Mutating a minibinder against a terminase gpP-related DNA-binding protein

The target is a terminase gpP N-terminus-related DNA-binding protein from Bacillaceae, possibly just one domain of it.

Target sequence: MTHSRQHEIETLLTAMKTTKDKRMYERYQAIYFYLQGYSKKEITTMIGRSEKTIYNYVNAYEEKGLDGLTMGQSPGAPRKLTPEQEQDL

Starting binder: MVAEMERAMERLVAEARNIGDSAAEIADLMRRIEALLREVSAEARRLENDNSPQGKQDKFMLGLIGGLLQGSYNLLEAKLDEVRRAAAQ

In silico complex, binder last:
């Protein structure tokens, strides 16, 4: 898995070069380590954020790629599934 | 210079991901990360008054490189403590 994600790492490093928002640095750092194959628990130790925060960064990336990271929204926004959303599971 | 530091950082982060349970090897990798952190800091100081677009981008990238190195260092420090505790039991 992680060895095949080299292109994503290169794309991420390019995005890091174009951003100046400190909140984005942490998100990019989390994803950089994730793409290297670190577990979410390990990333918690590396960055010093909660596991919930790290899970939210990774989930946003896996769902929307880099666009999921660039919104400026805080991790941990509540999610409520409507009956219509249940069919996607 | 910054591109070379970026590649060196990438190698050290990958080595940290693949490190085994040898305390000596973990400590050696930590020392190599510290050495690169010192080089990153020295380069940032050389660029302190370089306000060109390239100088500003280089200082920004040096900050990102330093943060990723620090994350790997934090994880290795925790791992070294675990290995030493296991050896003491």
């Amino acid at each position: 898995m992680t060895h095949s994600r080299q292109h994503e790492i290169e794309t991420l490093l390019t995005a890091m070069k174009t951003t100046k928002d400190k909140r984005m640095y942490e998100r990019y750092q989390a994803i950089y380590f994730y793409l290297q194959g670190y577990s979410k628990k390990e990333i918690t130790t590396m960055i010093g954020r909660s596991e919930k925060t790290i899970y939210n960064y990774v989930n946003a990336y896996e769902e929307k790629g880099l666009d999921g990271l660039t919104m400026g929204q805080s991790p941990g926004a509540p999610r409520k599934l409507t009956p219509e959303q249940e069919q996607d599971l | 210079m910054v591109a070379e530091m970026e590649r060196a950082m990438e190698r050290l982060v990958a080595e940290a991901r693949n490190i085994g349970d040898s305390a000596a090897e973990i400590a050696d990798l930590m020392r190599r990360i510290e050495a690169l952190l010192r080089e990153v800091s020295a380069e940032a100081r050389r660029l302190e008054n370089d306000n060109s677009p390239q100088g500003k981008q280089d200082k920004f990238m040096l900050g990102l490189i330093g943060g990723l190195l620090q994350g790997s260092y934090n994880l290795l420090e925790a791992k070294l403590d675990e290995v030493r505790r296991a050896a003491a039991q």

All structures and binding outcomes here are computer predictions, not measurements.

1. G71F is expected to weaken the complex severely. The binder's G71, in helix 3, only grazes the target's F33 and M46, and with phenylalanine there the model cannot place the binder reliably. Glycine probably lets the helix lie close to the target, leaving no room for a ring.

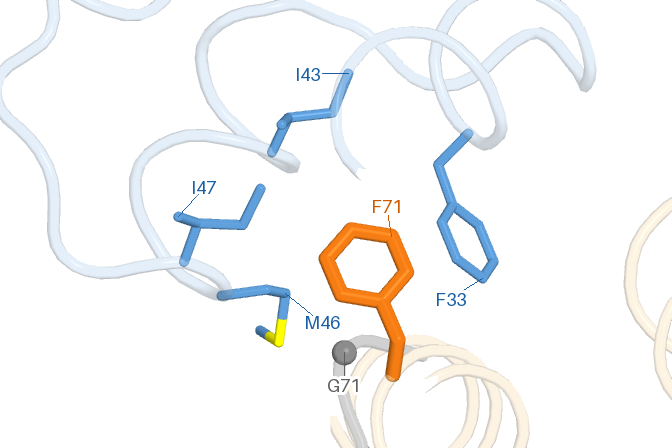
G71F beside target F33, I43, M46 and I47, with the old side chain gray, the new one orange and target residues blue. Here and below, any dashes link polar atoms that lie close in one sampled model; the text follows the consensus of the predictions, so the two can differ.

2. The L64I variant is predicted to bind about as well as the running best. In helix 3, leucine packs against the target's M16 and Y25, while isoleucine keeps only M16. A similarly sized hydrophobic group seems sufficient even without the Y25 contact.

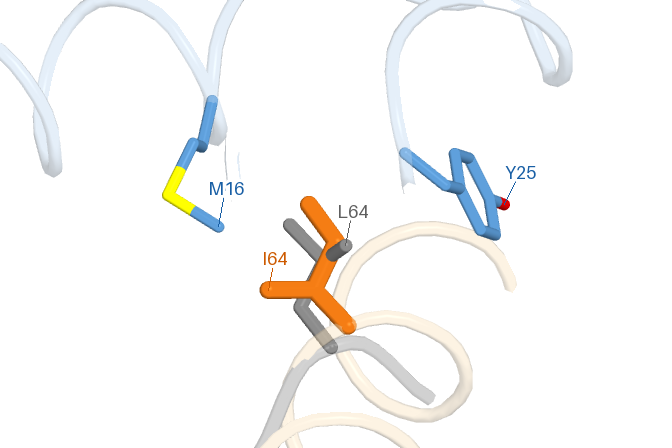
L64I with target M16 and Y25.

3. If R17M goes ahead, the running best is predicted to be matched. Methionine keeps this helix 1 position's packing on the target's Q36, G37 and Y38, and its backbone hydrogen bond to Y38. Arginine's hydrogen bond to the G37 backbone disappears, so a long side chain may matter more than the charged tip.

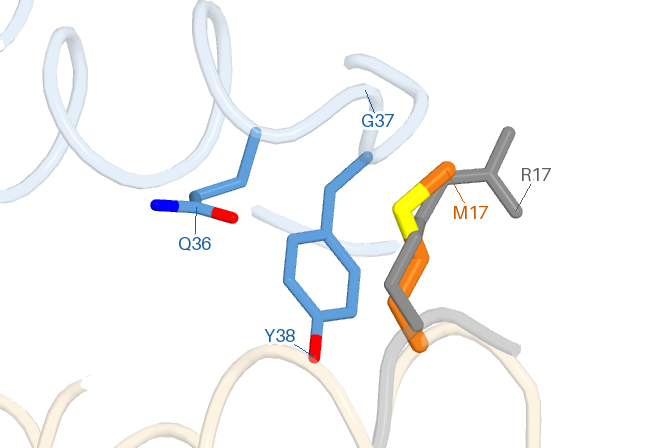
R17M with target Q36, G37 and Y38.

4. Against the running best, N74I ties on predicted binding. This helix 3 position gives up a hydrogen bond to the backbone of the target's M46 and packs on neighboring T45 instead, apparently an even trade.

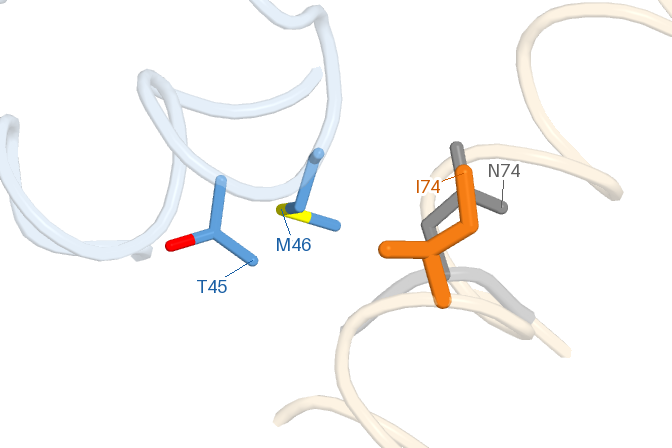
N74I with target T45 and M46.

5. With G71T installed, the binder is predicted to be far inferior. Glycine's light touch on the target's F33 and M46 gives way to a complex with no dependable arrangement. Threonine is much smaller than phenylalanine, which suggests that even a modest side chain crowds this spot.

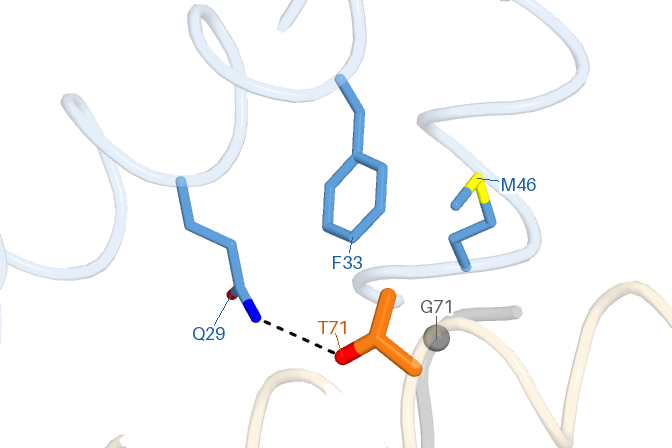
G71T with target Q29, F33 and M46.

6. Once E10N is introduced, predicted binding is neither tighter nor weaker. The helix 1 glutamate only brushes the target's L13 and Y32, whereas asparagine hydrogen-bonds to its Y32 and Q36. Such bonds may do little more than replace bonds to water.

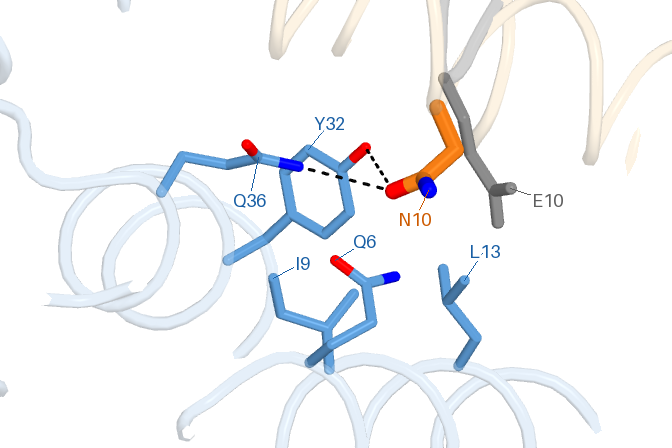
E10N with target Q6, I9, L13, Y32 and Q36.

7. G71E is expected to weaken the complex sharply. Again the model finds no convincing placement. Glutamate would bring both bulk and charge to where glycine skims the target's hydrophobic F33 and M46.

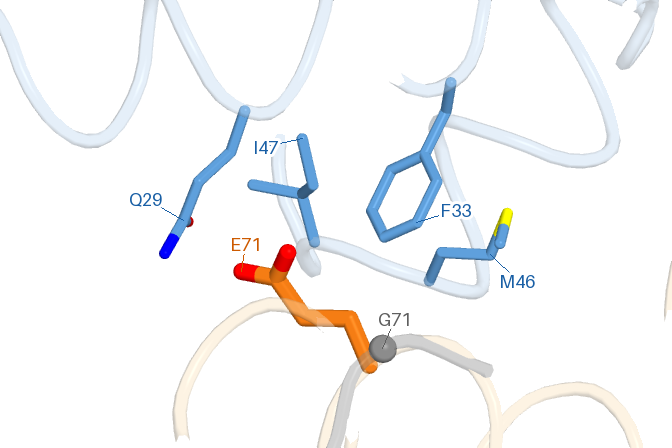
G71E laid onto the earlier design's pose, with target Q29, F33, M46 and I47.

8. The G71I variant is predicted to bind less avidly than the running best, though the drop is smaller than for the other substitutions here. Isoleucine should suit the target's F33 and M46 chemically, yet its docking is uncertain too. Aromatic, polar, acidic and aliphatic replacements all lose, pointing to lack of space, so the binder keeps G71.

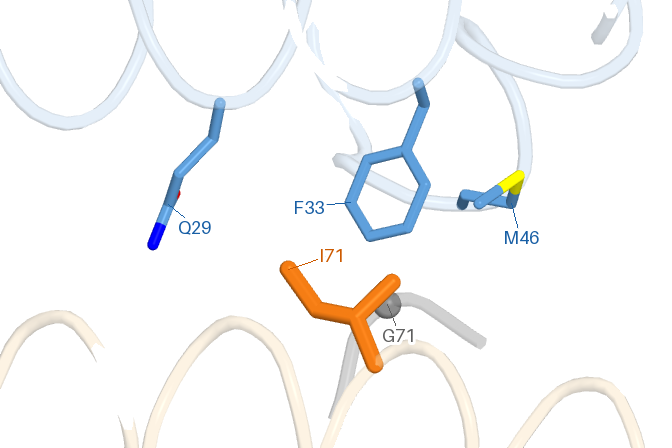
G71I with target Q29, F33 and M46.

9. If L64Y goes ahead, it should roughly equal the running best in predicted binding. The binder shifts, and tyrosine leaves the target's M16 and Y25 to pack on L13 and Y32, also hydrogen-bonding to Y32. The binder's N74 gains packing on target T45. Meanwhile its V13 loses packing on target F33 and a backbone hydrogen bond to Y38, and its R17 stops packing on target G37. The gains and losses seem to cancel.

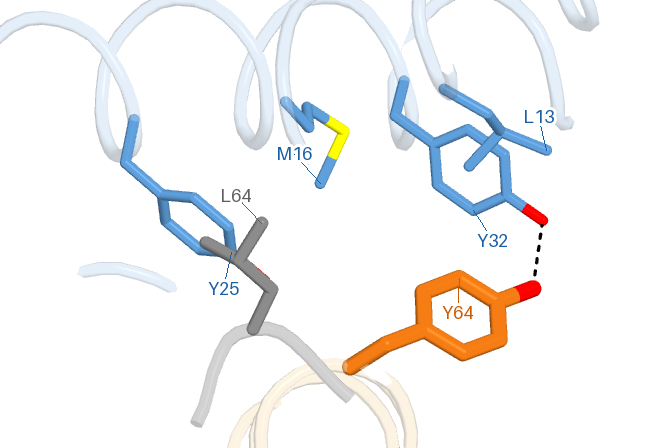
L64Y with target L13, M16, Y25 and Y32.

10. Compared with the running best, A14T draws level on computed binding. Alanine in helix 1 hardly reaches the target's Q36, and threonine's hydroxyl forms a hydrogen bond with it. As with E10N, an extra polar contact here brings no evident benefit.

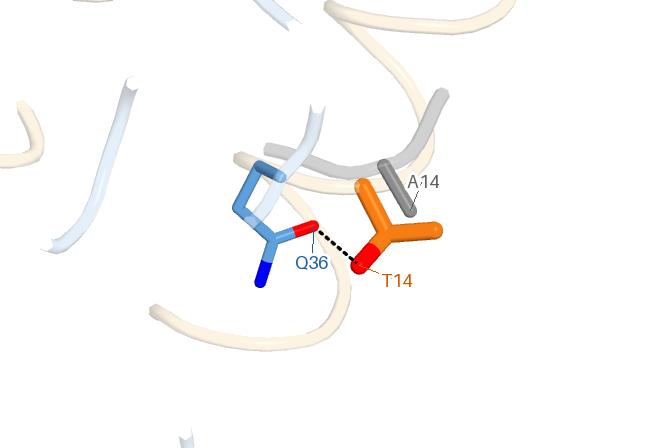
A14T with target Q36.

11. With A78G installed, the binder is predicted to be equivalent. Removing this helix 3 methyl group ends a faint contact with the target's T45, which probably contributes little.

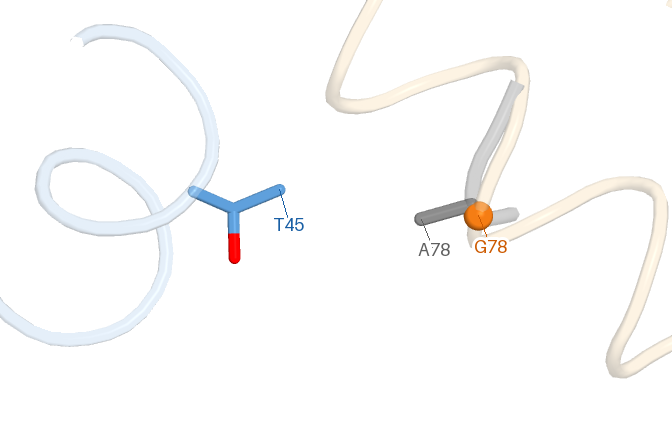
A78G with target T45.

12. Once L64T is introduced, the modelled binding becomes weaker. Leucine's packing on the target's M16 and Y25 is replaced by a complex the model cannot settle on. Since isoleucine and tyrosine are both tolerated, threonine is plausibly too small and polar to cover this hydrophobic surface.

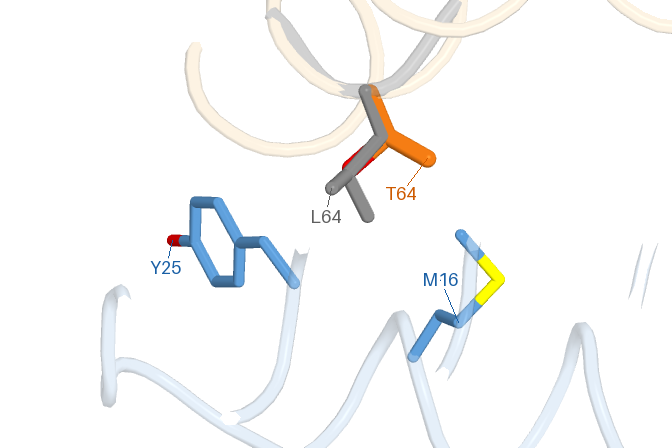
L64T laid onto the earlier design's pose, with target M16 and Y25.

13. E6Q is expected to leave the complex about as stable as before. Neutralizing this helix 1 glutamate removes its salt bridge to the target's K17, leaving glancing contact with L13 and K17, while the binder's L64 picks up target Q29. That bridge appears dispensable.

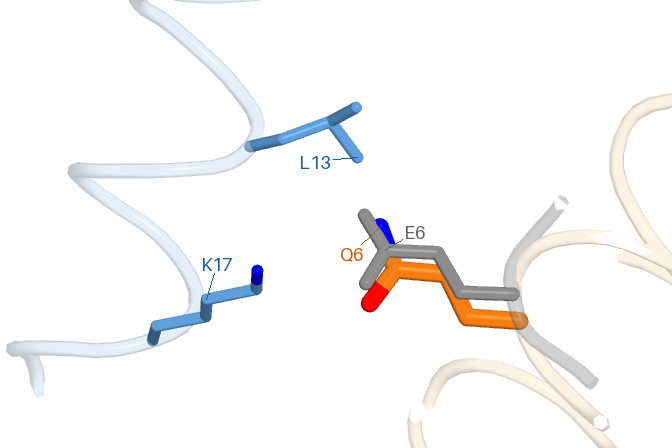
E6Q with target L13 and K17.

14. The Q57D variant is predicted to bind more avidly than the running best, and is carried forward. The helix 3 glutamine packs on the target's K17 and hydrogen-bonds to its backbone, whereas aspartate merely grazes K20. The binder's V13 also loses its packing on target F33 and its backbone hydrogen bond to Y38. These contacts do not explain the gain, but attraction between the new negative charge and the target's lysines might.

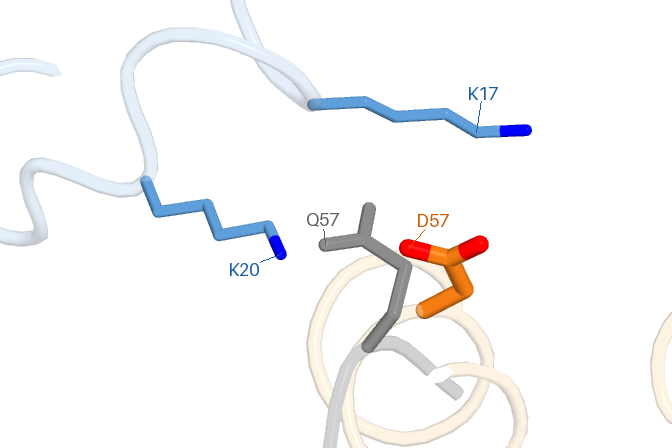
Q57D with target K17 and K20.

15. If S52T goes ahead, the running best, now carrying D57, is predicted to be matched. Neither serine nor threonine at this binder loop position makes lasting contact with the target, so the extra methyl has little to act on.

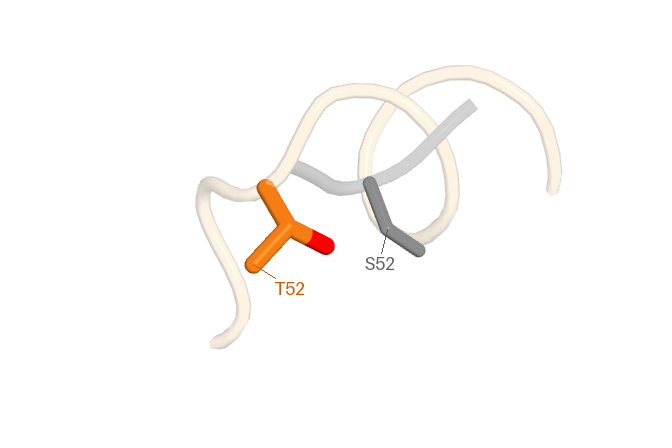
S52T, with no target residue near enough to draw.

16. Against the running best, K59R is expected to tie on binding. Both side chains at this helix 3 position only brush the target's Y25, and the positive charge is preserved.

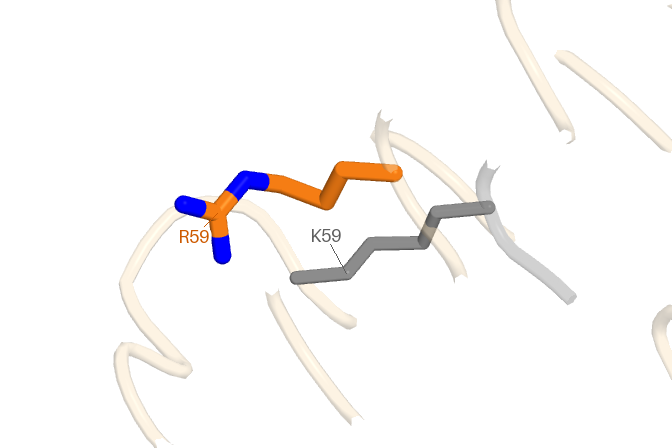
K59R, with no target residue close enough to show.

17. With F60Y installed, the binder should prove equivalent in predicted binding. In helix 3, phenylalanine packs on the target's M16, K17 and Y25. Tyrosine keeps all three, adds packing on K20, hydrogen-bonds to the backbones of M16 and K20, and makes a backbone hydrogen bond with Y25. The shared ring seems to do the useful work.

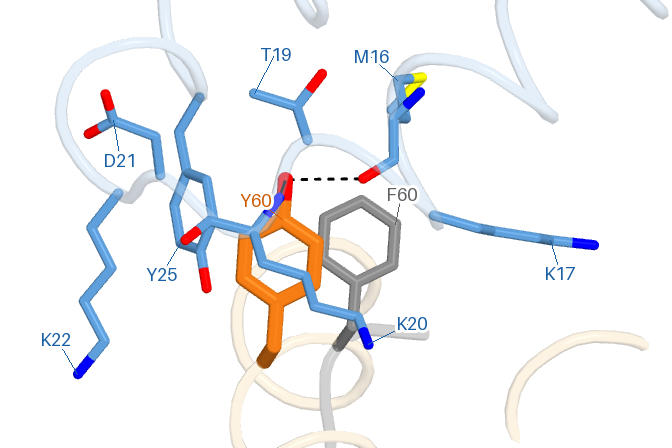
F60Y with target M16, K17, T19, K20, D21, K22 and Y25.

18. Once K56E is introduced, the binder is predicted to become much tighter, and this candidate takes over as the running best. Neither residue at this helix 3 position contacts the target steadily, but the binder repositions. Its D57 forms a salt bridge with target K17, and its F60 and L64 both gain packing on target L13. Three binder residues lose packing: F60 on target Y25, M61 on target K17 and L68 on target Q29. The effect looks indirect, with the charge reversal perhaps easing the approach to the target's lysine-rich stretch around K17 and K20.

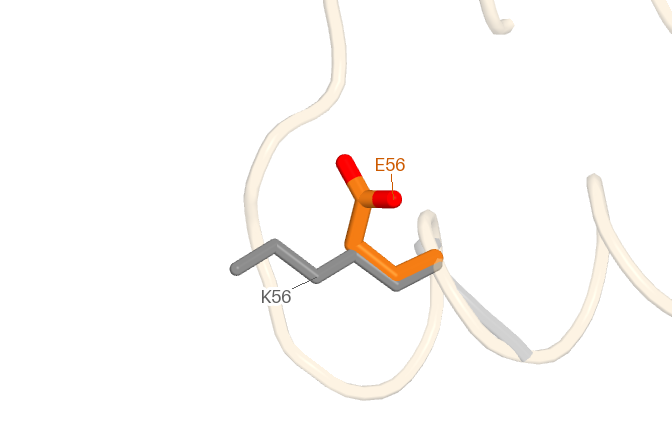
K56E, with the old binder laid onto the new pose and no target residue near enough to draw.

19. F60K is expected to weaken the complex greatly. Phenylalanine covers the target's L13, M16 and K17, while lysine retains only K17. The binder shifts: its M61 and L64 gain packing on target K17, its R17 gains a backbone hydrogen bond to target Y38, and its N74 loses packing on target T45. Given that tyrosine is tolerated, the likely causes are the missing ring and a positive charge beside a target lysine.

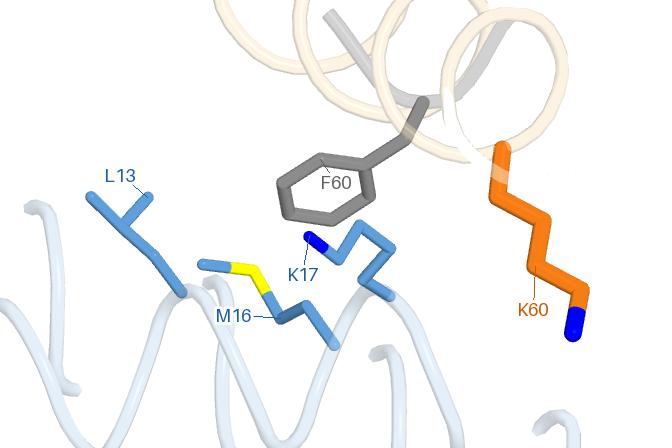
F60K with target L13, M16 and K17.

The best design overall carries Q57D and K56E. It is predicted to bind far better than the starting binder, with a confidently modelled interface.

Final binder: MVAEMERAMERLVAEARNIGDSAAEIADLMRRIEALLREVSAEARRLENDNSPQGEDDKFMLGLIGGLLQGSYNLLEAKLDEVRRAAAQ

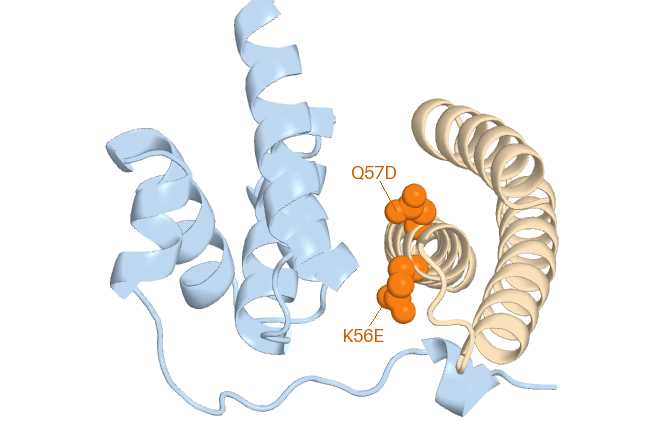
The final complex, with the target pale blue, the binder pale orange and side chains that differ from the start as orange spheres.

For this target, the predictions favor a hydrophobic face on the binder's helix 3, with acidic residues at one end. Position 60 suits an aromatic ring and position 64 a sizeable, mostly nonpolar side chain, together covering the target's helical L13 and M16. The binder's L68 packs on target F33 and Y38, and its L75 on target Y38, E42, T45 and M46, though neither leucine is tested by mutation. Between them, glycine is favored at 71.

The predicted gains come from the binder's D57, which ends up paired with target K17, and E56, which seems to act from a distance. In helix 1, position 17 takes a long side chain, arginine or methionine, against the target's Q36 and its G37–Y38 loop. Position 74 accepts asparagine or isoleucine.

The predictions argue against adding a side chain at binder position 71, a small polar residue at 64 or lysine at 60. Extra hydrogen bonds from positions 10, 14 and 60 bring no clear predicted gain.